# Point mutations in a minibinder against a DUF4145 domain-containing protein

The target was a DUF4145 domain-containing protein from Enterobacterales.

Target sequence: MVYNYHISTYPTQEQEEIRPTWFGETLNKDRQLYVIMNEMYIAFQNKSFILAAIGLRTIFDRTVEVLNIHPGYTLGQKVDILKEEGFIGETERSQLKIVTEAGNSAAHRTWAPNETEFKSLLVIIENFVMRTILKNEDIFKITEKLPAKYPRPPKKQE

Starting binder sequence: MTPEEEFAENFRRLLRLIGFLTGEEAVAFFADLQSAGGDPAARRERLKEVLRLMEAQIRRKAAQ

This is the structural model for those sequences.
Amino acid sequence: MVYNYHISTYPTQEQEEIRPTWFGETLNKDRQLYVIMNEMYIAFQNKSFILAAIGLRTIFDRTVEVLNIHPGYTLGQKVDILKEEGFIGETERSQLKIVTEAGNSAAHRTWAPNETEFKSLLVIIENFVMRTILKNEDIFKITEKLPAKYPRPPKKQE
Amino acid sequence: MTPEEEFAENFRRLLRLIGFLTGEEAVAFFADLQSAGGDPAARRERLKEVLRLMEAQIRRKAAQ
Repeated sequence: MVYNYHISTYPTQEQEEIRPTWFGETLNKDRQLYVIMNEMYIAFQNKSFILAAIGLRTIFDRTVEVLNIHPGYTLGQKVDILKEEGFIGETERSQLKIVTEAGNSAAHRTWAPNETEFKSLLVIIENFVMRTILKNEDIFKITEKLPAKYPRPPKKQE
Repeated sequence: MTPEEEFAENFRRLLRLIGFLTGEEAVAFFADLQSAGGDPAARRERLKEVLRLMEAQIRRKAAQ
């Protein structure tokens, strides 16, 4: 008995290969981040690049929050703090700005990445999560060092 | 090479070149690319021009 096309009791190998091998480990670090990332991957698998690009921005914001950076900071403040604390270099800072700008444009429906563009942006976010959350056993308590010394972020600068 | 393969290579090149730019410069060039909208041919052509402009800017910075 051969099933083609629309009937499958098993996920396709292509669907399983979209997720990096380390993805399951995010559950052990932060359940909310795992859920957000899984929903982004589902949107990507469904070719919903608007929703997927919005997901990339959300993954960035949650990852920053897991690193104890106050969620009210602007994008610029978040990437500056990440760079000052040694989590990212200048190239990654610029790339993360592009990823979040793509998500913002998708959210406002003014632009959306195609599949090729999305795949390249996805790699940036995946590397960011892997380097900051999964490969760093001593997650810095940035909140203990920085947010106590910074003024409360203004709500109007986003 | 197909137009999709060319576009993918050029977009990866864009992401490599931003390492020589400030975040503000990178966002400005990306906004320029976004101005081409959703038409694939327009995006392919605009990406080539954006790469040329990025390379020129990088050369100007290196000469300083």

All structures and binding effects described here were computed, and none was measured.

## 1. L33F

Leu33, in helix 2 of the binder, made only marginal contact with target Glu117. The sequence containing L33F was predicted to bind the target far more tightly than the starting design and replaced it as the reference, the best design so far and the basis for the next mutation. Phe33 packed against target Trp111 and Glu117, while binder Phe30 lost contact with target Glu101. The larger aromatic ring probably filled space that leucine could not reach.

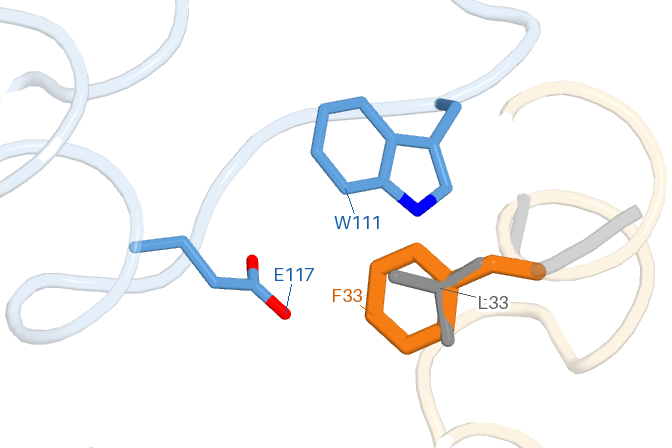
L33F is shown beside target Trp111 and Glu117, with the old side chain in gray, the new one in orange and target residues in blue. In every panel, a dashed line is a polar contact in that particular model; only those that persist from model to model count as bonds in the text.

## 2. L15S

Leu15, in binder helix 1, lay against target Ser120 and Ile124, and its backbone formed a hydrogen bond to target Gln95. Carrying L15S, the binder was predicted to be far weaker than the reference, which was retained. The variant could not be placed reliably on the target. A small polar serine probably could not replace the nonpolar packing of leucine.

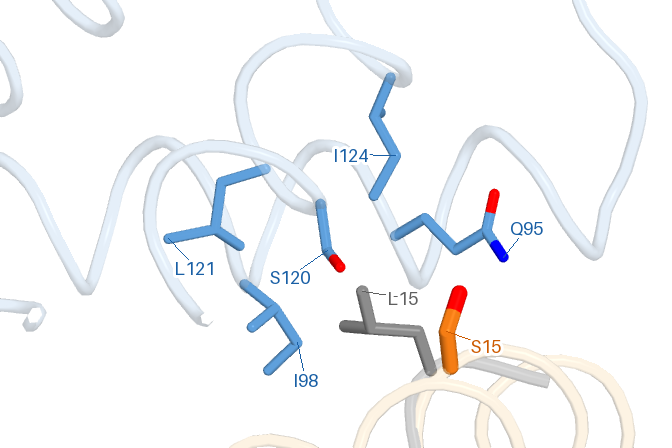
L15S is overlaid on the reference pose, with target Gln95, Ile98, Ser120, Leu121 and Ile124.

## 3. F7Y

Phe7, in binder helix 1, rested on target Thr116 and Glu117. Once F7Y was made, the modelled interaction with the target was strengthened, and this design became the reference. Tyr7 kept the same packing and added a hydrogen bond to Glu117. The gain probably came from offering a hydroxyl to the acidic side chain while preserving the ring.

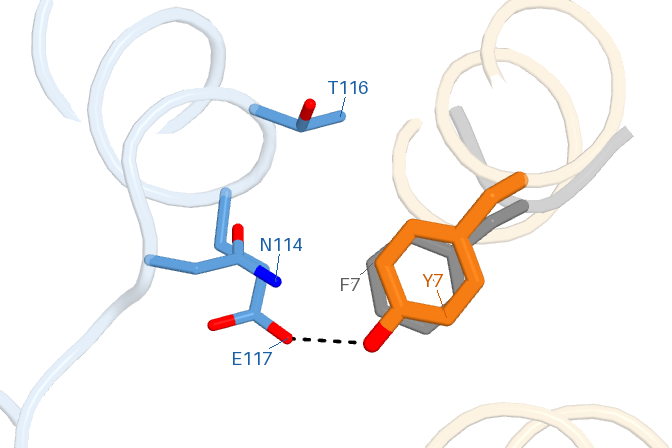
F7Y is shown with target Asn114, Thr116 and Glu117.

## 4. L15Y

In the updated reference, binder Leu15 contacted target Leu121 as well as Ser120 and Ile124, and its backbone still bonded to Gln95. The prediction for L15Y was a large loss in affinity, so leucine stayed. No dependable binding arrangement emerged. Taken with the serine result, this suggested that bulk alone was insufficient, and that tyrosine was too large or too polar for the site.

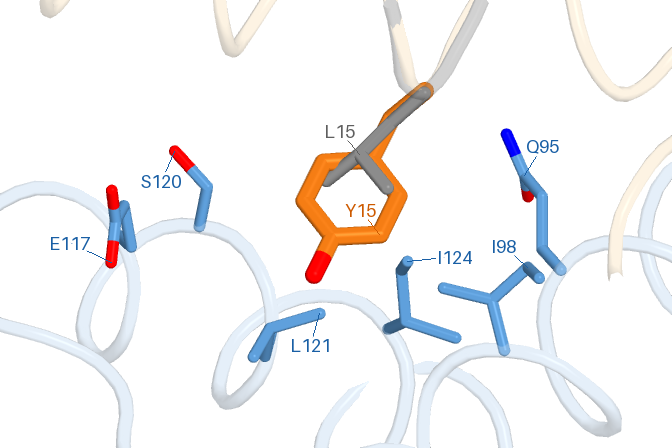
L15Y is overlaid on the reference pose, with target Gln95, Ile98, Glu117, Ser120, Leu121 and Ile124.

## 5. R12N

Arg12, in binder helix 1, only grazed target Ser120. The sequence containing R12N was predicted to bind with essentially unchanged tightness and was not carried forward. Asn12 formed a hydrogen bond to Ser120, and binder Val27 gained contact with target Glu101. The new bond may have added little because such polar groups can also bond to water in the unbound proteins.

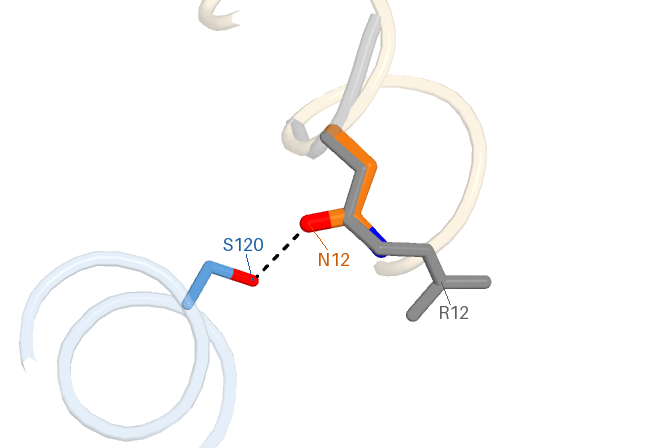
R12N is shown with target Ser120.

## 6. L15E

This mutation replaced binder Leu15, which sat against target Ser120, Leu121 and Ile124, with glutamate. Carrying L15E, the binder was expected to be much weaker than the reference, and the mutation was dropped. Its position on the target was left uncertain. Burying a charge against leucine and isoleucine is costly, and the serine, tyrosine and glutamate results together pointed to a need for a medium-sized nonpolar side chain.

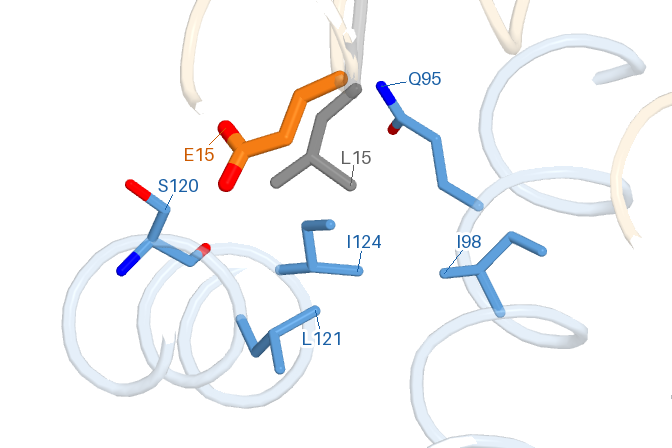
L15E is overlaid on the reference pose, with target Gln95, Ile98, Ser120, Leu121 and Ile124.

## 7. I18A

Ile18, in binder helix 1, packed against target Ser94, Gln95 and Ile98. Once I18A was made, the computed interaction was strengthened, giving a new reference that carried L33F, F7Y and I18A. Ala18 gave up that packing, but its backbone and that of binder Gly23 formed hydrogen bonds to Ser94. Binder Leu15 also reached target Ile98, and binder Phe30 regained contact with target Glu101. The smaller side chain probably let the surrounding binder surface settle closer to the target helix.

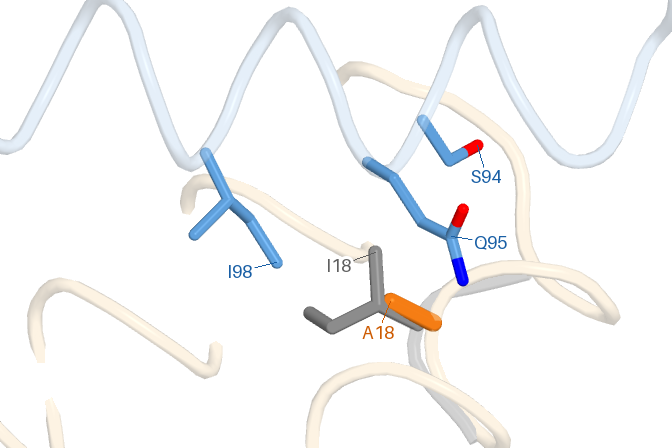
I18A is shown with target Ser94, Gln95 and Ile98.

## 8. R43I

Arg43, in binder helix 3, lay against target Trp111, donated a hydrogen bond to the backbone of Ala112 and formed a salt bridge with Glu117. For R43I, the prediction was a loss in affinity, and arginine was kept. Ile43 made no persistent contact with the target. The loss was consistent with isoleucine lacking the reach, positive charge and hydrogen-bond donors of arginine.

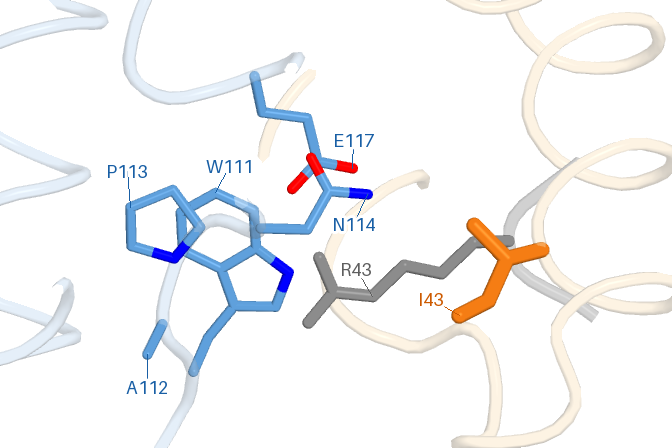
R43I is shown with target Trp111, Ala112, Pro113, Asn114 and Glu117.

## 9. Q34R

Gln34, in binder helix 2, formed a hydrogen bond to target Ser105 and leaned on Trp111. The sequence containing Q34R was predicted to bind about as tightly as the reference, which stayed in place. Arg34 preserved these contacts and added a salt bridge to target Glu101. The cost of removing water from the charges and ordering a flexible side chain may have offset the added attraction.

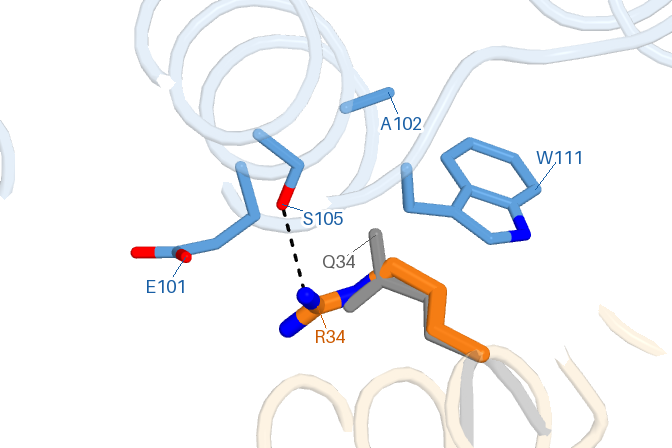
Q34R is shown with target Glu101, Ala102, Ser105 and Trp111.

## 10. E4A

Glu4, early in binder helix 1, had no consistent contact with the target. Carrying E4A, the binder was predicted to be much the same in strength as the reference, and the mutation was not adopted. Ala4 likewise found no lasting partner, suggesting that the charge at this position contributed little to the interface.

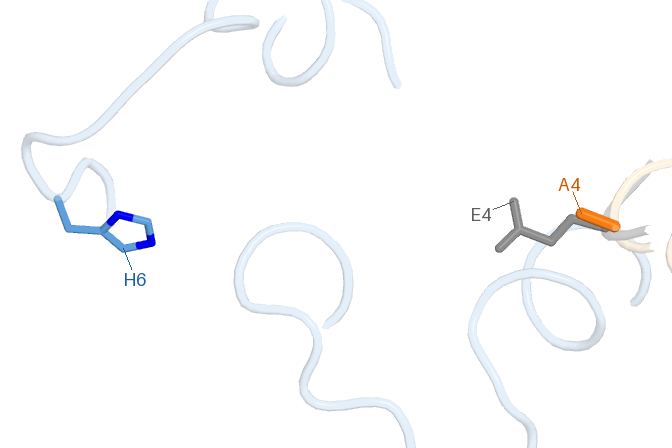
E4A is shown with target His6.

## 11. V27N

Val27, in binder helix 2, rested against target Lys97. Once V27N was made, the modelled interaction was severely undermined, and valine was retained. Asn27 still touched Lys97, so the contacts alone did not explain the loss. One possibility was that a polar amide suited the hydrocarbon portion of the lysine side chain less well than valine did.

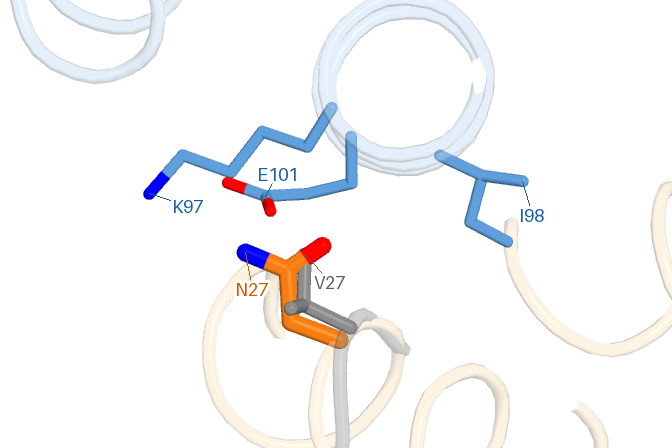
V27N is shown with target Lys97, Ile98 and Glu101.

## 12. G19R

Gly19, in binder helix 1, lightly brushed target Thr91 and Ser94. The computed effect of G19R was a large drop in affinity, leaving the reference unchanged. The binder adopted a different pose, in which Arg19 formed a hydrogen bond to the backbone of target Asn46. Glycine has no side chain, and the original arrangement probably left too little room for arginine.

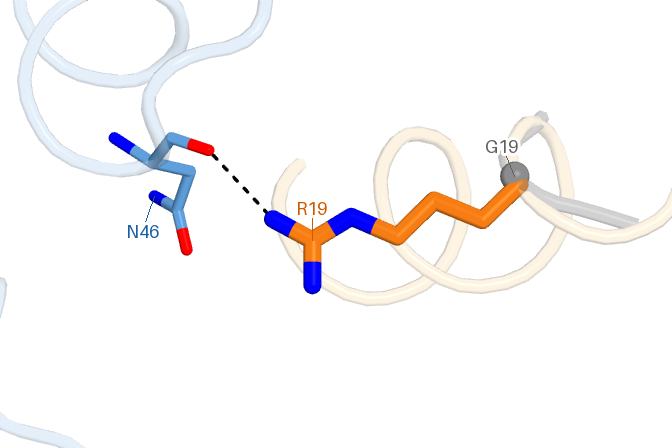
G19R is shown with target Asn46, with the reference binder overlaid on the variant's pose.

## 13. E4N

Binder Glu4, which lacked a stable partner on the target, was next changed to asparagine. The sequence containing E4N was predicted to bind with about the same tightness, and glutamate was kept. Asn4 did not engage the target steadily either. Together with the alanine result, this suggested that position 4 lay outside the working interface.

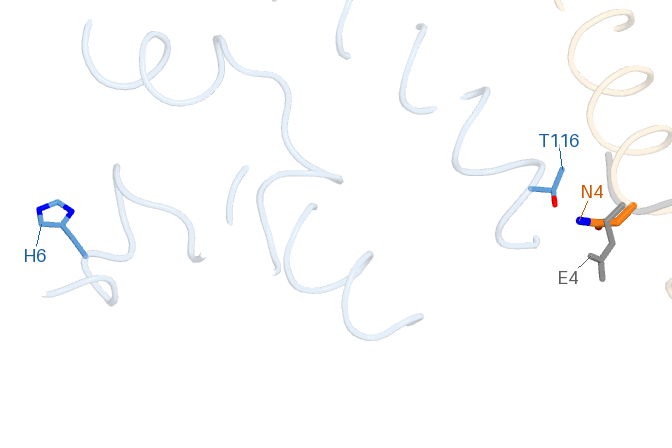
E4N is shown with target His6 and Thr116.

## 14. F11W

Phe11, in binder helix 1, packed against target Glu117, Ser120 and Leu121. Carrying F11W, the binder was expected to be about as strong as the reference and did not replace it. Trp11 kept this packing and added hydrogen bonds to Ser120 and the backbone of Glu117. However, binder Tyr7 lost contact with target Thr116, binder Leu15 lost contact with target Ser120, and the backbone of binder Gly23 no longer bonded to target Ser94. The larger ring appeared to gain locally at the expense of the fit elsewhere.

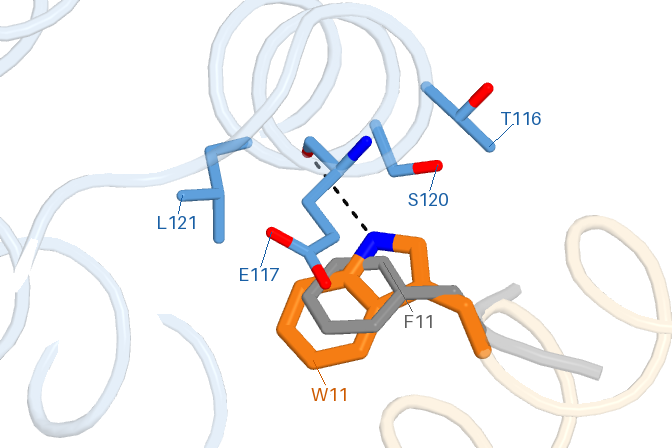
F11W is shown with target Thr116, Glu117, Ser120 and Leu121.

## 15. R16S

Arg16, in binder helix 1, made only glancing contact with target Gln95. Once R16S was made, the predicted interaction was preserved at about the level of the reference, and the mutation was not carried forward. Ser16 touched Gln95 just as lightly, so neither length nor charge seemed important at this position.

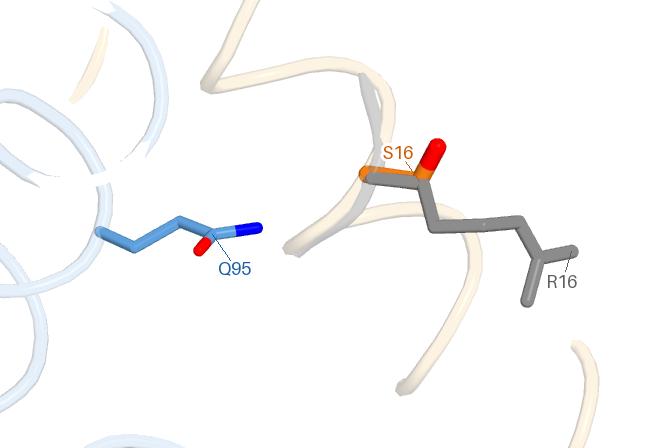
R16S is shown with target Gln95.

## 16. F30I

Phe30, in binder helix 2, sat among target Ile98, Glu101, Ala102 and Trp111. The prediction for F30I was a large loss in affinity, and phenylalanine remained. Ile30 contacted Ile98 and Glu101 but no longer reached Ala102 or Trp111. The backbone bond from binder Gly23 to target Ser94 also disappeared, as did the contact between binder Val27 and target Lys97. The shorter, β-branched side chain probably could not span the site, despite being nonpolar.

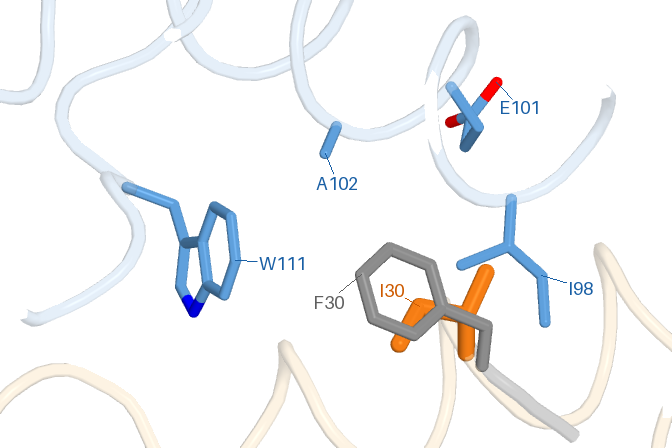
F30I is shown with target Ile98, Glu101, Ala102 and Trp111.

## 17. F30M

Binder Phe30, which bridged target Ile98, Glu101 and Ala102 in a helix and Trp111 in a loop, was then changed to methionine. The sequence containing F30M was predicted to bind more loosely than the reference and was set aside. Met30 retained contact with Ile98 and Trp111 but lost Glu101 and Ala102. Its flexible reach to Trp111 may explain why the penalty was smaller than for isoleucine, although neither residue reproduced the broad face of the ring.

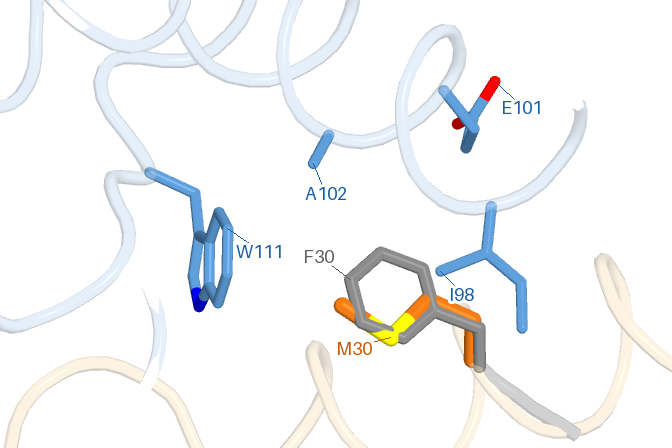
F30M is shown with target Ile98, Glu101, Ala102 and Trp111.

## 18. R12V

Binder Arg12, in faint contact with target Ser120, was changed to valine. Carrying R12V, the binder was predicted to be far weaker than the reference, and arginine was retained. No reliable pose was obtained, and the slight original contact did not account for so large an effect. Because asparagine had been tolerated, loss of charge was an unlikely cause. The nonpolar, β-branched side chain may instead have disturbed how helix 1 sat against the target.

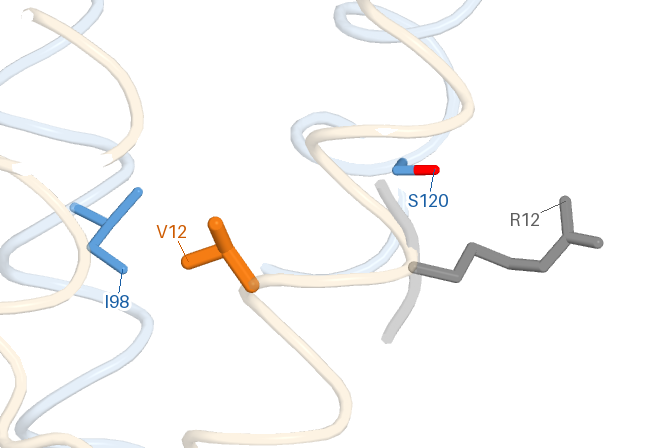
R12V is overlaid on the reference pose, with target Ile98 and Ser120.

## Final design and predicted preferences of the target

The best design in the series combined F7Y, I18A and L33F. It was predicted to bind far more tightly than the starting design, and its interface was modelled with confidence.

Final binder sequence: MTPEEEYAENFRRLLRLAGFLTGEEAVAFFADFQSAGGDPAARRERLKEVLRLMEAQIRRKAAQ

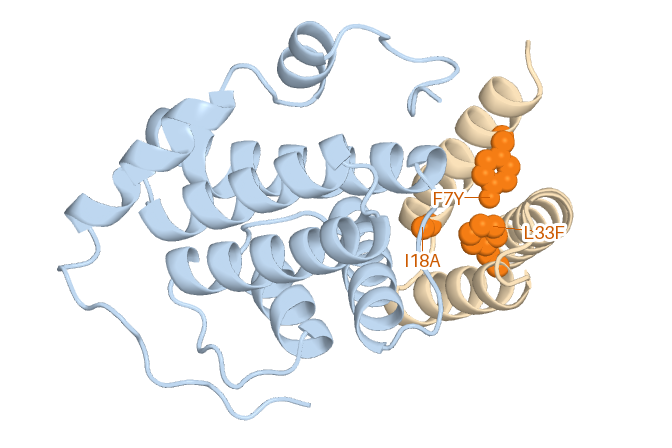
The final complex is shown with the target in pale blue, the binder in pale orange and the side chains that differ from the start as orange spheres.

On binder helix 1, the predictions favored leucine at position 15, against target Ile98, Ser120, Leu121 and Ile124. Tyrosine was preferred at position 7, where it could both pack and hydrogen-bond with target Glu117, and either phenylalanine or tryptophan served at position 11. Small residues were favored at positions 18 and 19, probably because they let the backbone of binder Ala18, Leu21 and Gly23 bond to target Ser94.

On helices 2 and 3, the predictions favored phenylalanine at binder positions 30 and 33, both against target Trp111, and valine at position 27, against target Lys97. Position 43 did better with arginine, which linked target Trp111, Ala112 and Glu117. A long polar residue, glutamine or arginine, served at position 34 to reach target Ser105.

The predictions argued against polar, charged or oversized replacements for binder Leu15, aliphatic replacements for Phe30 or Arg43, a bulky residue at position 19, asparagine at 27 and valine at 12. The mutations tried at positions 4 and 16 mattered little, and added polar contacts at positions 11, 12 and 34 brought no clear gain in predicted affinity.